The starting design is a 63-residue minibinder with three helices. It lies against a largely β-stranded face of its target, a TY-Chap central domain-containing protein from an unclassified Ignavibacteriota bacterium.

Target sequence: MNNKLIDTNERLKAFFEANFKEDTYFDEESFIINKGSTQVLVKAENITDDHVVIDLISHVVKNANVDDKLKNFLLRANSELKFGAFGLLFDDTITFQHSILANDFSEVDLKSSINAVASVADYYDDIIVEKAGGKRALDDLNDDA

Starting binder: SETVRRVIEIGQALARAYLAAKAAGDEATARFIKRRTERLLTLFAFKTPGNPEAKEIRRILKQ

Folding the sequences together gives this model.
């Protein structure tokens, strides 16, 4: 039993009710926030038995041609961004992810981080589609189900 | 979709391995499997909204 995770989830629930109530959807102990045309998943998870992180994840582009040129672009973008990182899932969906240590997290920083993840995802999704094809991850959501 | 099918198949296999580790009293292995399975489901959460098989996997991991 991990009391830190339970406490973190209770803090997150209160935070979302206070700050994103009308934009938040809860699924399987995750909080999904709609920010314009993007979504940000927020979920607390154990990194060790005693440590909890808050993961922020957005899906950016699906079905792109993930070749060396795009990989280099994404890796260079990661070096230029102040936080977070692009990643690839095993189906080549491009993500943008950031994690916050849950110990004594600032709600102002969490809110800013959620907004920043959404902003980066939104800024890059059309750039990536133009470079490598595919579609923005939330376009045609029914095709993934 | 093929991605959703693969995520669920992997998750179900990991959930069975979790239960086997719990039954054997191997708590370290069970925790390791639980974290990997939860990470898989989290990474693909936008593709499995409300998926009943994903919900069942998460329910098993809470045992």
């Amino acid at each position: 039993m991990n009391n830190k995770l339970i406490d973190t989830n209770e803090r997150l629930k209160a935070f979302f009710e206070a700050n994103f109530k009308e934009d938040t959807y809860f699924d399987e102990e995750s909080f999904i926030i709609n920010k314009g045309s993007t979504q940000v998943l927020v979920k607390a998870e154990n990194i060790t038995d005693d440590h909890v992180v808050i993961d922020l994840i957005s899906h950016v582009v699906k079905n792109a041609n993930v070749d060396d040129k795009l990989k280099n672009f994404l890796l260079r973008a990661n070096s230029e961004l102040k936080f977070g990182a692009f990643g690839l899932l095993f189906d080549d969906t491009i993500t943008f992810q950031h994690s916050i240590l849950a110990n004594d997290f600032s709600e102002v920083d969490l809110k800013s981080s959620i907004n920043a993840v959404a902003s980066v995802a939104d800024y890059y999704d059309d750039i990536i589609v133009e470079k490598a094809g595919g579609k923005r991850a939330l376009d045609d959501l029914n095709d993934d189900a | 979709s093929e991605t959703v099918r693969r995520v669920i198949e992997i998750g179900q296999a990991l959930a069975r391995a979790y239960l086997a580790a719990k039954a054997a009293g191997d708590e370290a292995t069970a925790r390791f499997i639980k974290r990997r399975t939860e990470r898989l489901l989290t990474l693909f959460a936008f593709k499995t909204p409300g998926n009943p098989e994903a919900k069942e996997i998460r329910r098993i991991l809470k045992q």

The binder's second helix makes most of the contact, setting Leu43, Phe44 and Phe46 against the target while Arg39 and Lys47 form salt bridges. The first helix leans on target Phe90 and Asp91, and the third reaches the acidic loop at target Glu28 and Glu29. Every structure here, and every gain, loss or tie in binding, comes from calculation rather than experiment.

## Mutant 1: p.Phe46Trp

Binder Phe46, in the second helix, rests on target Ile32, Gln39, Val40, Leu41, Ser58 and His59. With tryptophan there, predicted binding is reduced. The new ring hydrogen-bonds to target His59 and shifts toward Lys62, Thr93, Ala137 and Leu141, while binder Lys47 loses its hold on His59 and its hydrogen bond to Thr93. In this setting, the ring seems to abandon its patch and disturb its neighbor.

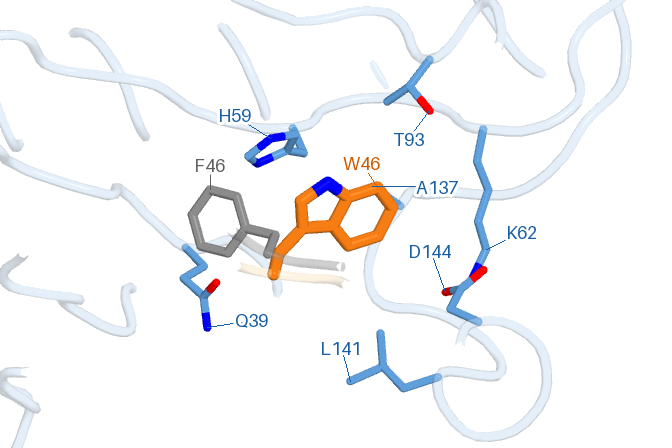
The p.Phe46Trp change near target His59, Lys62 and Leu141, with the old side chain gray, the new one orange and target residues blue. Only one of the repeated predictions is pictured each time, with dashes for its possible hydrogen bonds; the discussion ignores those that don't recur across predictions.

## Mutant 2: p.Leu40Met/p.Phe46Gly

Binder Leu40 only grazes target Phe90, whereas Phe46 covers the patch around target Leu41 and His59. The pair gives a large predicted loss, and no reliable pose emerges. Glycine removes the ring and tends to destabilize helices, which makes it a plausible cause, though the two changes cannot be separated.

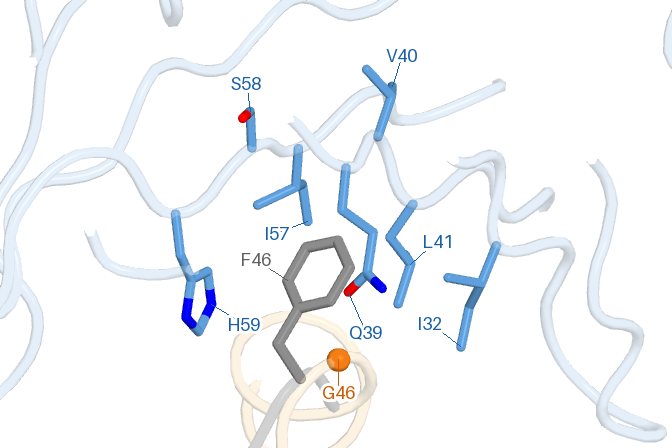
Position 46 in p.Phe46Gly, with target Ile32, Leu41 and His59.

## Mutant 3: p.Glu38Trp

Glu38, on the binder's second helix, makes only glancing contact with target Glu45. Tryptophan is predicted to weaken binding sharply, leaving the binder's placement uncertain. So faint an original contact does not explain the result, although a bulky ring may be hard to fit at this charged edge.

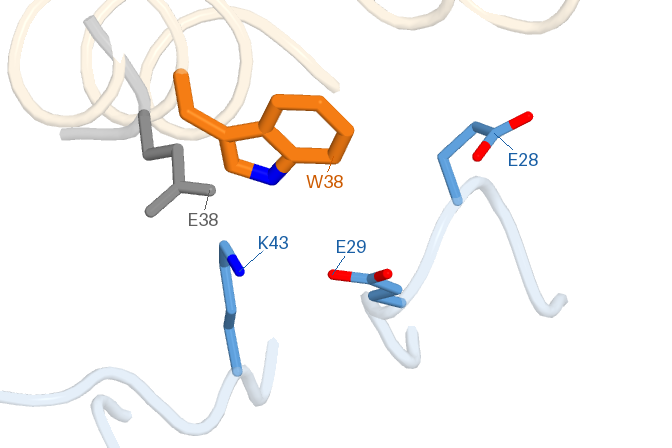
The p.Glu38Trp change beside target Glu28, Glu29 and Lys43.

## Mutant 4: p.Arg6Lys/p.Phe44Leu

Both positions meet target Phe90: binder Arg6 from the first helix, and Phe44, which also touches target Leu89, from the second. Predicted binding falls steeply, with no dependable model of the complex. Each change removes a flat group that can lie against an aromatic ring, so either or both could be responsible.

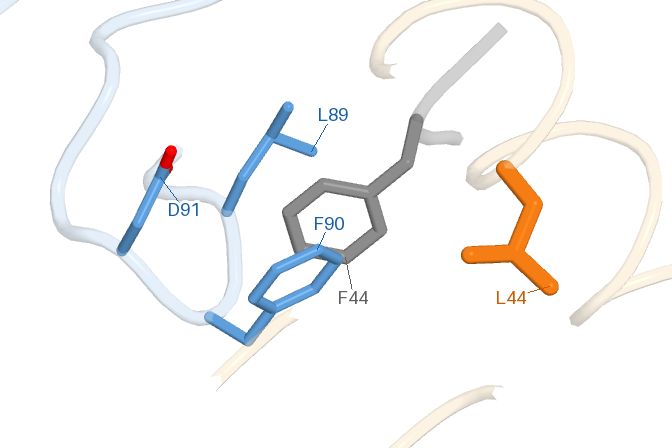
The p.Phe44Leu change with target Leu89, Phe90 and Asp91.

## Mutant 5: p.Phe46Ile/p.Lys62Tyr

Binder Phe46 spans the strands from target Ile32 to His59, and binder Lys62, near the end of the third helix, pairs with target Glu29. The result is a predicted loss. Ile46 retains only target Leu41 and His59, and Tyr62 finds no stable partner. Reduced packing and the missing salt bridge may both contribute.

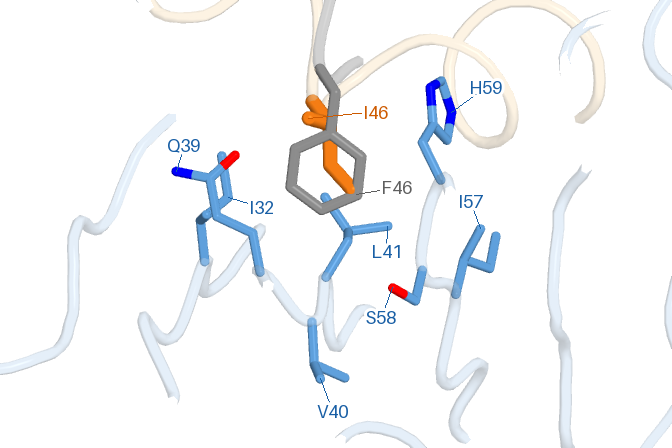
The p.Phe46Ile change among target Ile32, Gln39, Leu41 and His59.

## Mutant 6: p.Lys47Asp

Lys47, at the end of the binder's second helix, forms a salt bridge with target Asp91, hydrogen-bonds to Thr93 and touches His59 and Asp144. Reversing its charge improves predicted binding. Asp47 gives up those contacts for a salt bridge with target Lys62, and binder Ser1 loses its hydrogen bond to target Asp144. A short acid probably suits the nearby target lysine better than another positive charge does. The change is carried forward.

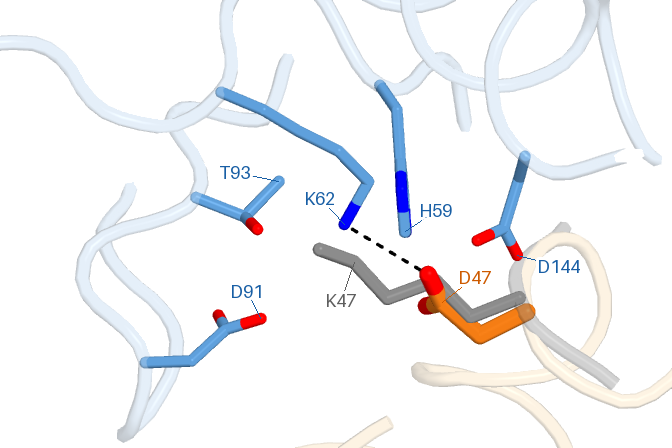
The p.Lys47Asp change with target His59, Lys62 and Asp91.

## Mutant 7: p.Lys55Gly

Binder Lys55, in the third helix, lies against target Glu28. Removing its side chain leaves predicted binding essentially unchanged. Gly55 makes no lasting contact, suggesting that the lysine adds little at this edge. The best design so far keeps Lys55.

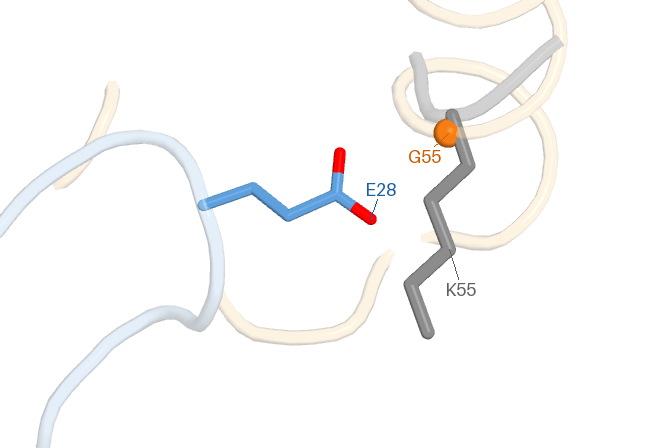
The p.Lys55Gly change next to target Glu28.

## Mutant 8: p.Phe46Ile

Isoleucine now replaces Phe46 on its own, in the Asp47 background, where the ring still covers the patch around target Leu41. This is predicted to weaken binding. Ile46 again reaches only target Leu41 and His59, and a new contact between binder Pro49 and target Tyr25 does not compensate. A branched aliphatic side chain appears too small for this broad surface.

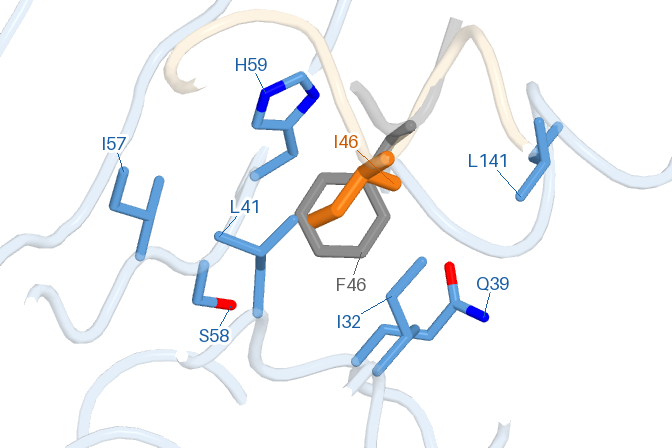
The p.Phe46Ile change with target Gln39, Leu41, His59 and Leu141.

## Mutant 9: p.Asp47Leu

Leucine replaces binder Asp47, the salt-bridge partner of target Lys62. A large predicted loss follows. Leu47 merely brushes target Lys62 and Leu141, and the binder's own Lys62 loses its bridge to target Glu29, despite some new contacts from binder Phe46, Pro49 and Gly50. Since leucine is similar in size to aspartate, the negative charge is probably what matters.

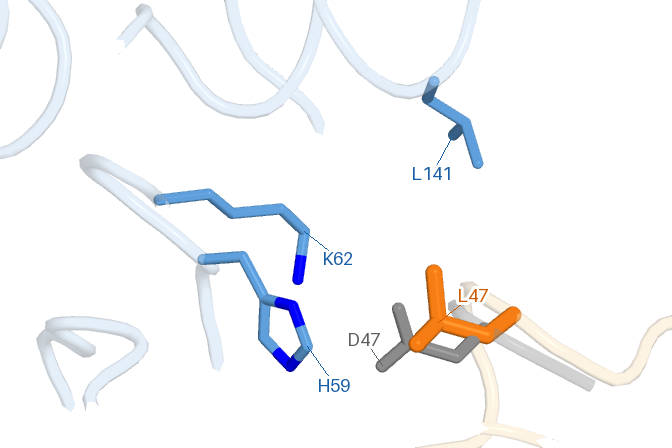
The p.Asp47Leu change near target His59, Lys62 and Leu141.

## Mutant 10: p.Phe44Trp

Binder Phe44 sits against target Leu89 and Phe90. Enlarging it to tryptophan reduces predicted binding. Trp44 keeps both partners and adds target His59 and Asp91, so the contacts alone do not account for the loss. The wider ring may fit awkwardly here.

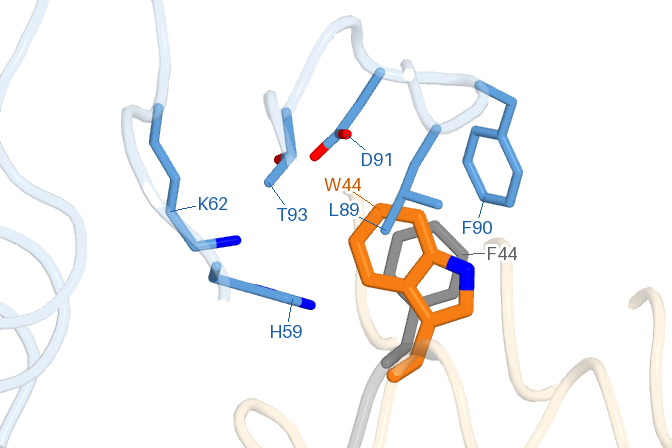
The p.Phe44Trp change with target His59, Leu89, Phe90 and Asp91.

## Mutant 11: p.Phe44Val

Valine takes the place of the same binder ring beside target Leu89 and Phe90. Predicted binding is greatly reduced, and the complex cannot be modelled with confidence. Valine is probably too short to reach that hydrophobic pair, and its β-branch is also less comfortable in a helix.

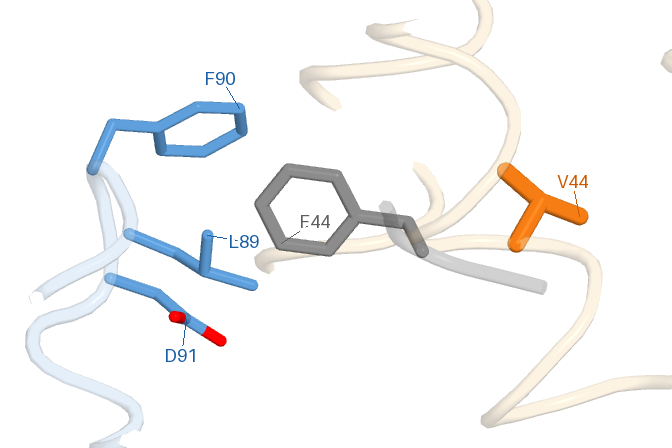
The p.Phe44Val variant laid onto the earlier design's pose, with target Leu89, Phe90 and Asp91.

## Mutant 12: p.Ala45Trp

Ala45, in the binder's second helix, hardly reaches target Leu41. Tryptophan brings a predicted gain. It spreads over target Tyr25, Asp27, Ser30, Ile32 and Leu41, and hydrogen-bonds to the backbone of Asp27 and Glu28. The indole seems to fill space that alanine left empty, matching both the hydrophobic floor and its polar rim. Trp45 joins Asp47 in the best design so far.

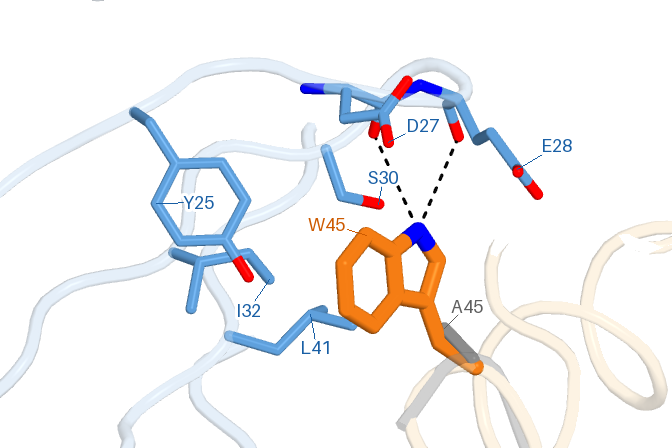
The p.Ala45Trp change with target Tyr25, Asp27, Ile32 and Leu41.

## Mutant 13: p.Phe46Trp/p.Pro49Gln

Binder Phe46 now touches target Ile32, Gln39, Leu41 and His59, while Pro49, in the following loop, skims target Glu28. Together the changes are predicted to strengthen binding, and both are kept. Trp46 hydrogen-bonds to target Gln39 and lies against Leu41, Ile57, His59 and Leu141; Gln49 only brushes Tyr25. Binder Trp45 trades its backbone hydrogen bonds for one to the side chain of target Asp27, and Thr42 switches its hydrogen bond from target Glu45 to Lys43.

Unlike in the first mutant, Trp46 stays on the Leu41 patch. Its new neighbors, Trp45 and Asp47, may allow this, but removing the proline could also matter, so neither change earns sole credit.

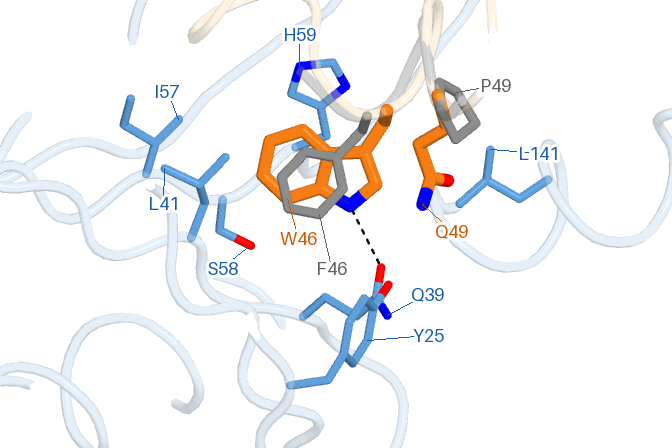
The p.Phe46Trp/p.Pro49Gln changes with target Tyr25, Gln39, Leu41 and His59.

## Mutant 14: p.Lys55Arg/p.Arg58Leu

On the binder's third helix, Lys55 now barely meets target Glu28, while Arg58 forms a salt bridge with it and sits near target Lys43. Predicted binding drops. Arg55 pairs with target Asp27 and Glu28, but Leu58 has no steady partner and binder Thr42 loses its hydrogen bond to Lys43. The new bridges may not make up for Arg58, though neither change is tested alone.

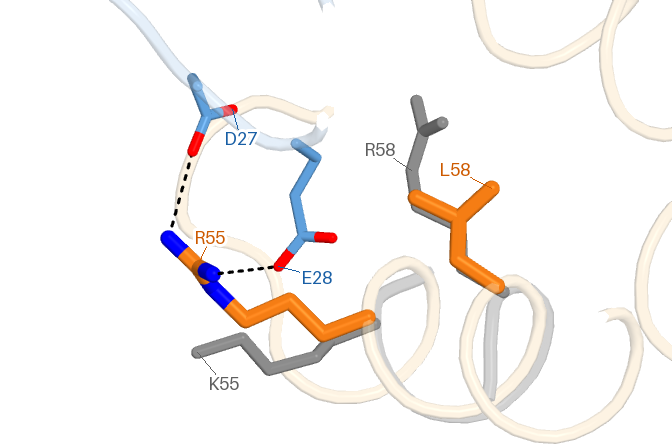
The p.Lys55Arg/p.Arg58Leu changes beside target Asp27 and Glu28.

## Mutant 15: p.Arg39Thr/p.Lys55Tyr

Binder Arg39 reaches from the second helix to form a salt bridge with target Asp55 and a hydrogen bond with Gln97; binder Lys55 grazes target Glu28. This combination yields a predicted loss. Thr39 only just touches target Glu45, and Tyr55 settles against Glu28, whose bridge to binder Arg58 disappears. Losing the arginine's reach and charge is a likely factor, but the tyrosine may share the blame.

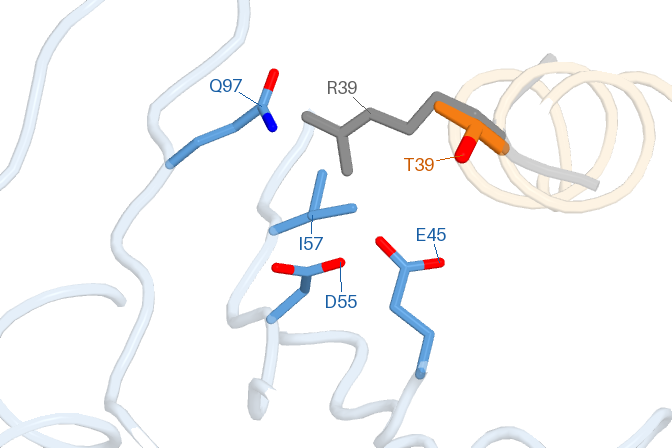
The p.Arg39Thr change with target Glu45, Asp55 and Gln97.

## Mutant 16: p.Arg35Lys

Arg35, further back along the binder's second helix, lies on target Thr48 and pairs with Asp49. With lysine, predicted binding holds about level. Lys35 hydrogen-bonds to the backbone of target Asn46 instead, and binder Arg31 also lets go of Asp49. These peripheral contacts seem exchangeable. Arg35 stays.

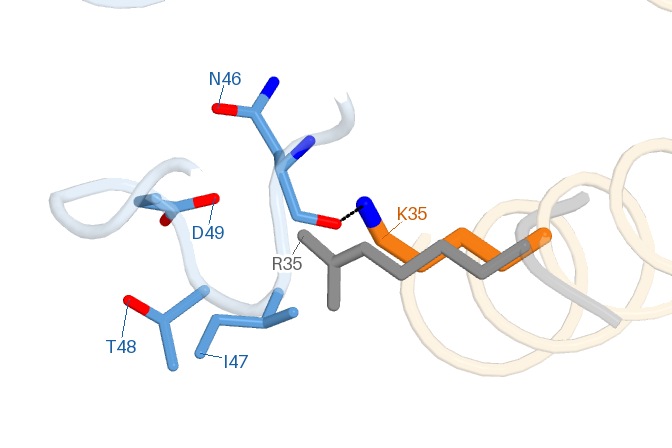
The p.Arg35Lys change near target Asn46, Thr48 and Asp49.

## Mutant 17: p.Trp46Ile

Binder Trp46 hydrogen-bonds to target Gln39 and covers Leu41, Ile57, His59 and Leu141. Isoleucine is predicted to weaken binding substantially. It retains only His59, and binder Trp45 moves toward target Gln39, Ile57 and Ser58, leaving Tyr25 and its hydrogen bond to Asp27. Shrinking one ring apparently unseats the other as well.

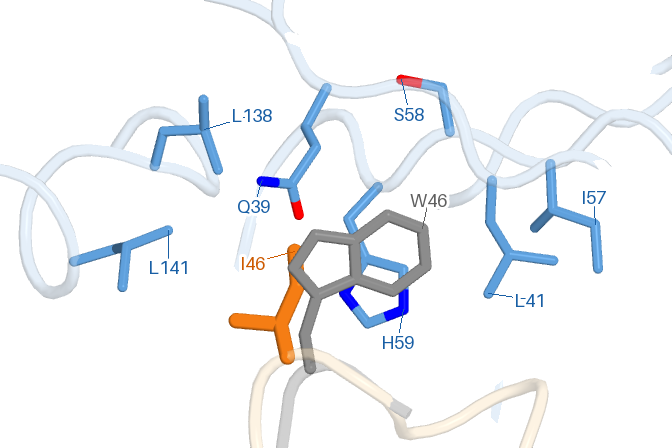
The p.Trp46Ile change with target Gln39, Leu41, His59 and Leu141.

## Mutant 18: p.Phe44Leu

Leucine replaces binder Phe44 against target Leu89 and Phe90, this time with Arg6 intact. Predicted binding is reduced. Leu44 touches the same partners, so the contacts offer no clear explanation. A flat phenyl ring may simply fit this surface more closely.

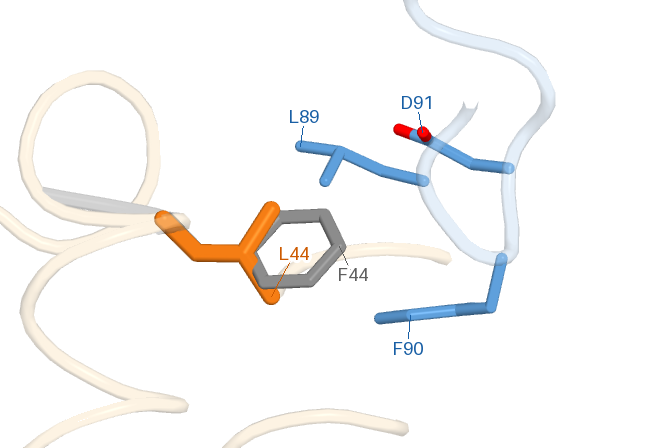
The p.Phe44Leu change beside target Leu89, Phe90 and Asp91.

## Mutant 19: p.Arg39Val/p.Phe44Tyr

Binder Arg39 engages target Asp55 and Gln97, and Phe44 rests on target Leu89 and Phe90. Changing both produces a predicted loss. Val39 scarcely reaches target Glu45, while Tyr44 preserves the packing and adds a hydrogen bond to the Phe90 backbone. The lost arginine contacts are a plausible cause, and the effect of tyrosine alone remains unknown.

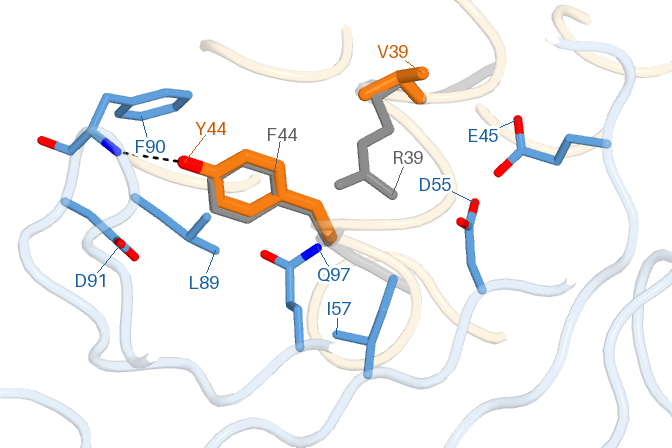
The p.Arg39Val/p.Phe44Tyr changes with target Asp55, Leu89, Phe90 and Gln97.

## The final design

The best design overall is mutant 13, which carries p.Ala45Trp/p.Phe46Trp/p.Lys47Asp/p.Pro49Gln. Its predicted binding is far better than the starting design's, and its interface is modelled with confidence.

Final binder: SETVRRVIEIGQALARAYLAAKAAGDEATARFIKRRTERLLTLFWWDTQGNPEAKEIRRILKQ

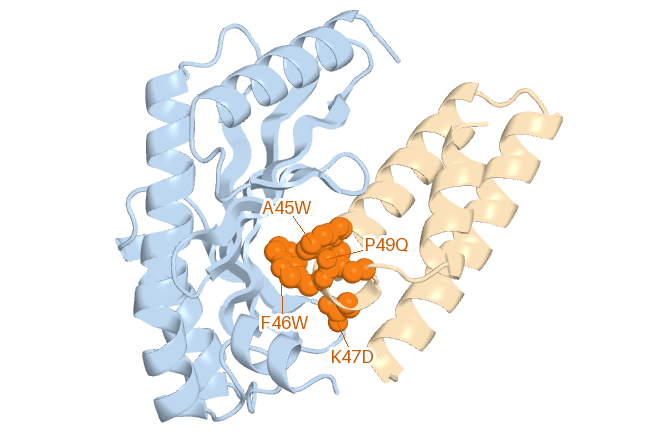
The final complex, with the target pale blue, the binder pale orange and the side chains that differ from the start as orange spheres.

## What this target wants

The predictions favor an aromatic run at the end of the binder's second helix, followed by an acid. Position 44 does best as phenylalanine against target Leu89 and Phe90. Position 45 favors tryptophan over target Tyr25, Ile32 and Leu41. Position 46 needs a large ring between target Leu41 and His59, with tryptophan favored only in the company of Trp45, Asp47 and Gln49. Position 47 favors aspartate facing target Lys62.

Around this core, binder Arg39 and Arg58 look worth keeping for target Asp55 and Glu28, although each was replaced only alongside another change. Positions 35 and 55 appear more forgiving, tolerating lysine and glycine respectively. The predictions argue against aliphatic side chains at 44 or 46, tryptophan at 38 or 44, and lysine or leucine at 47.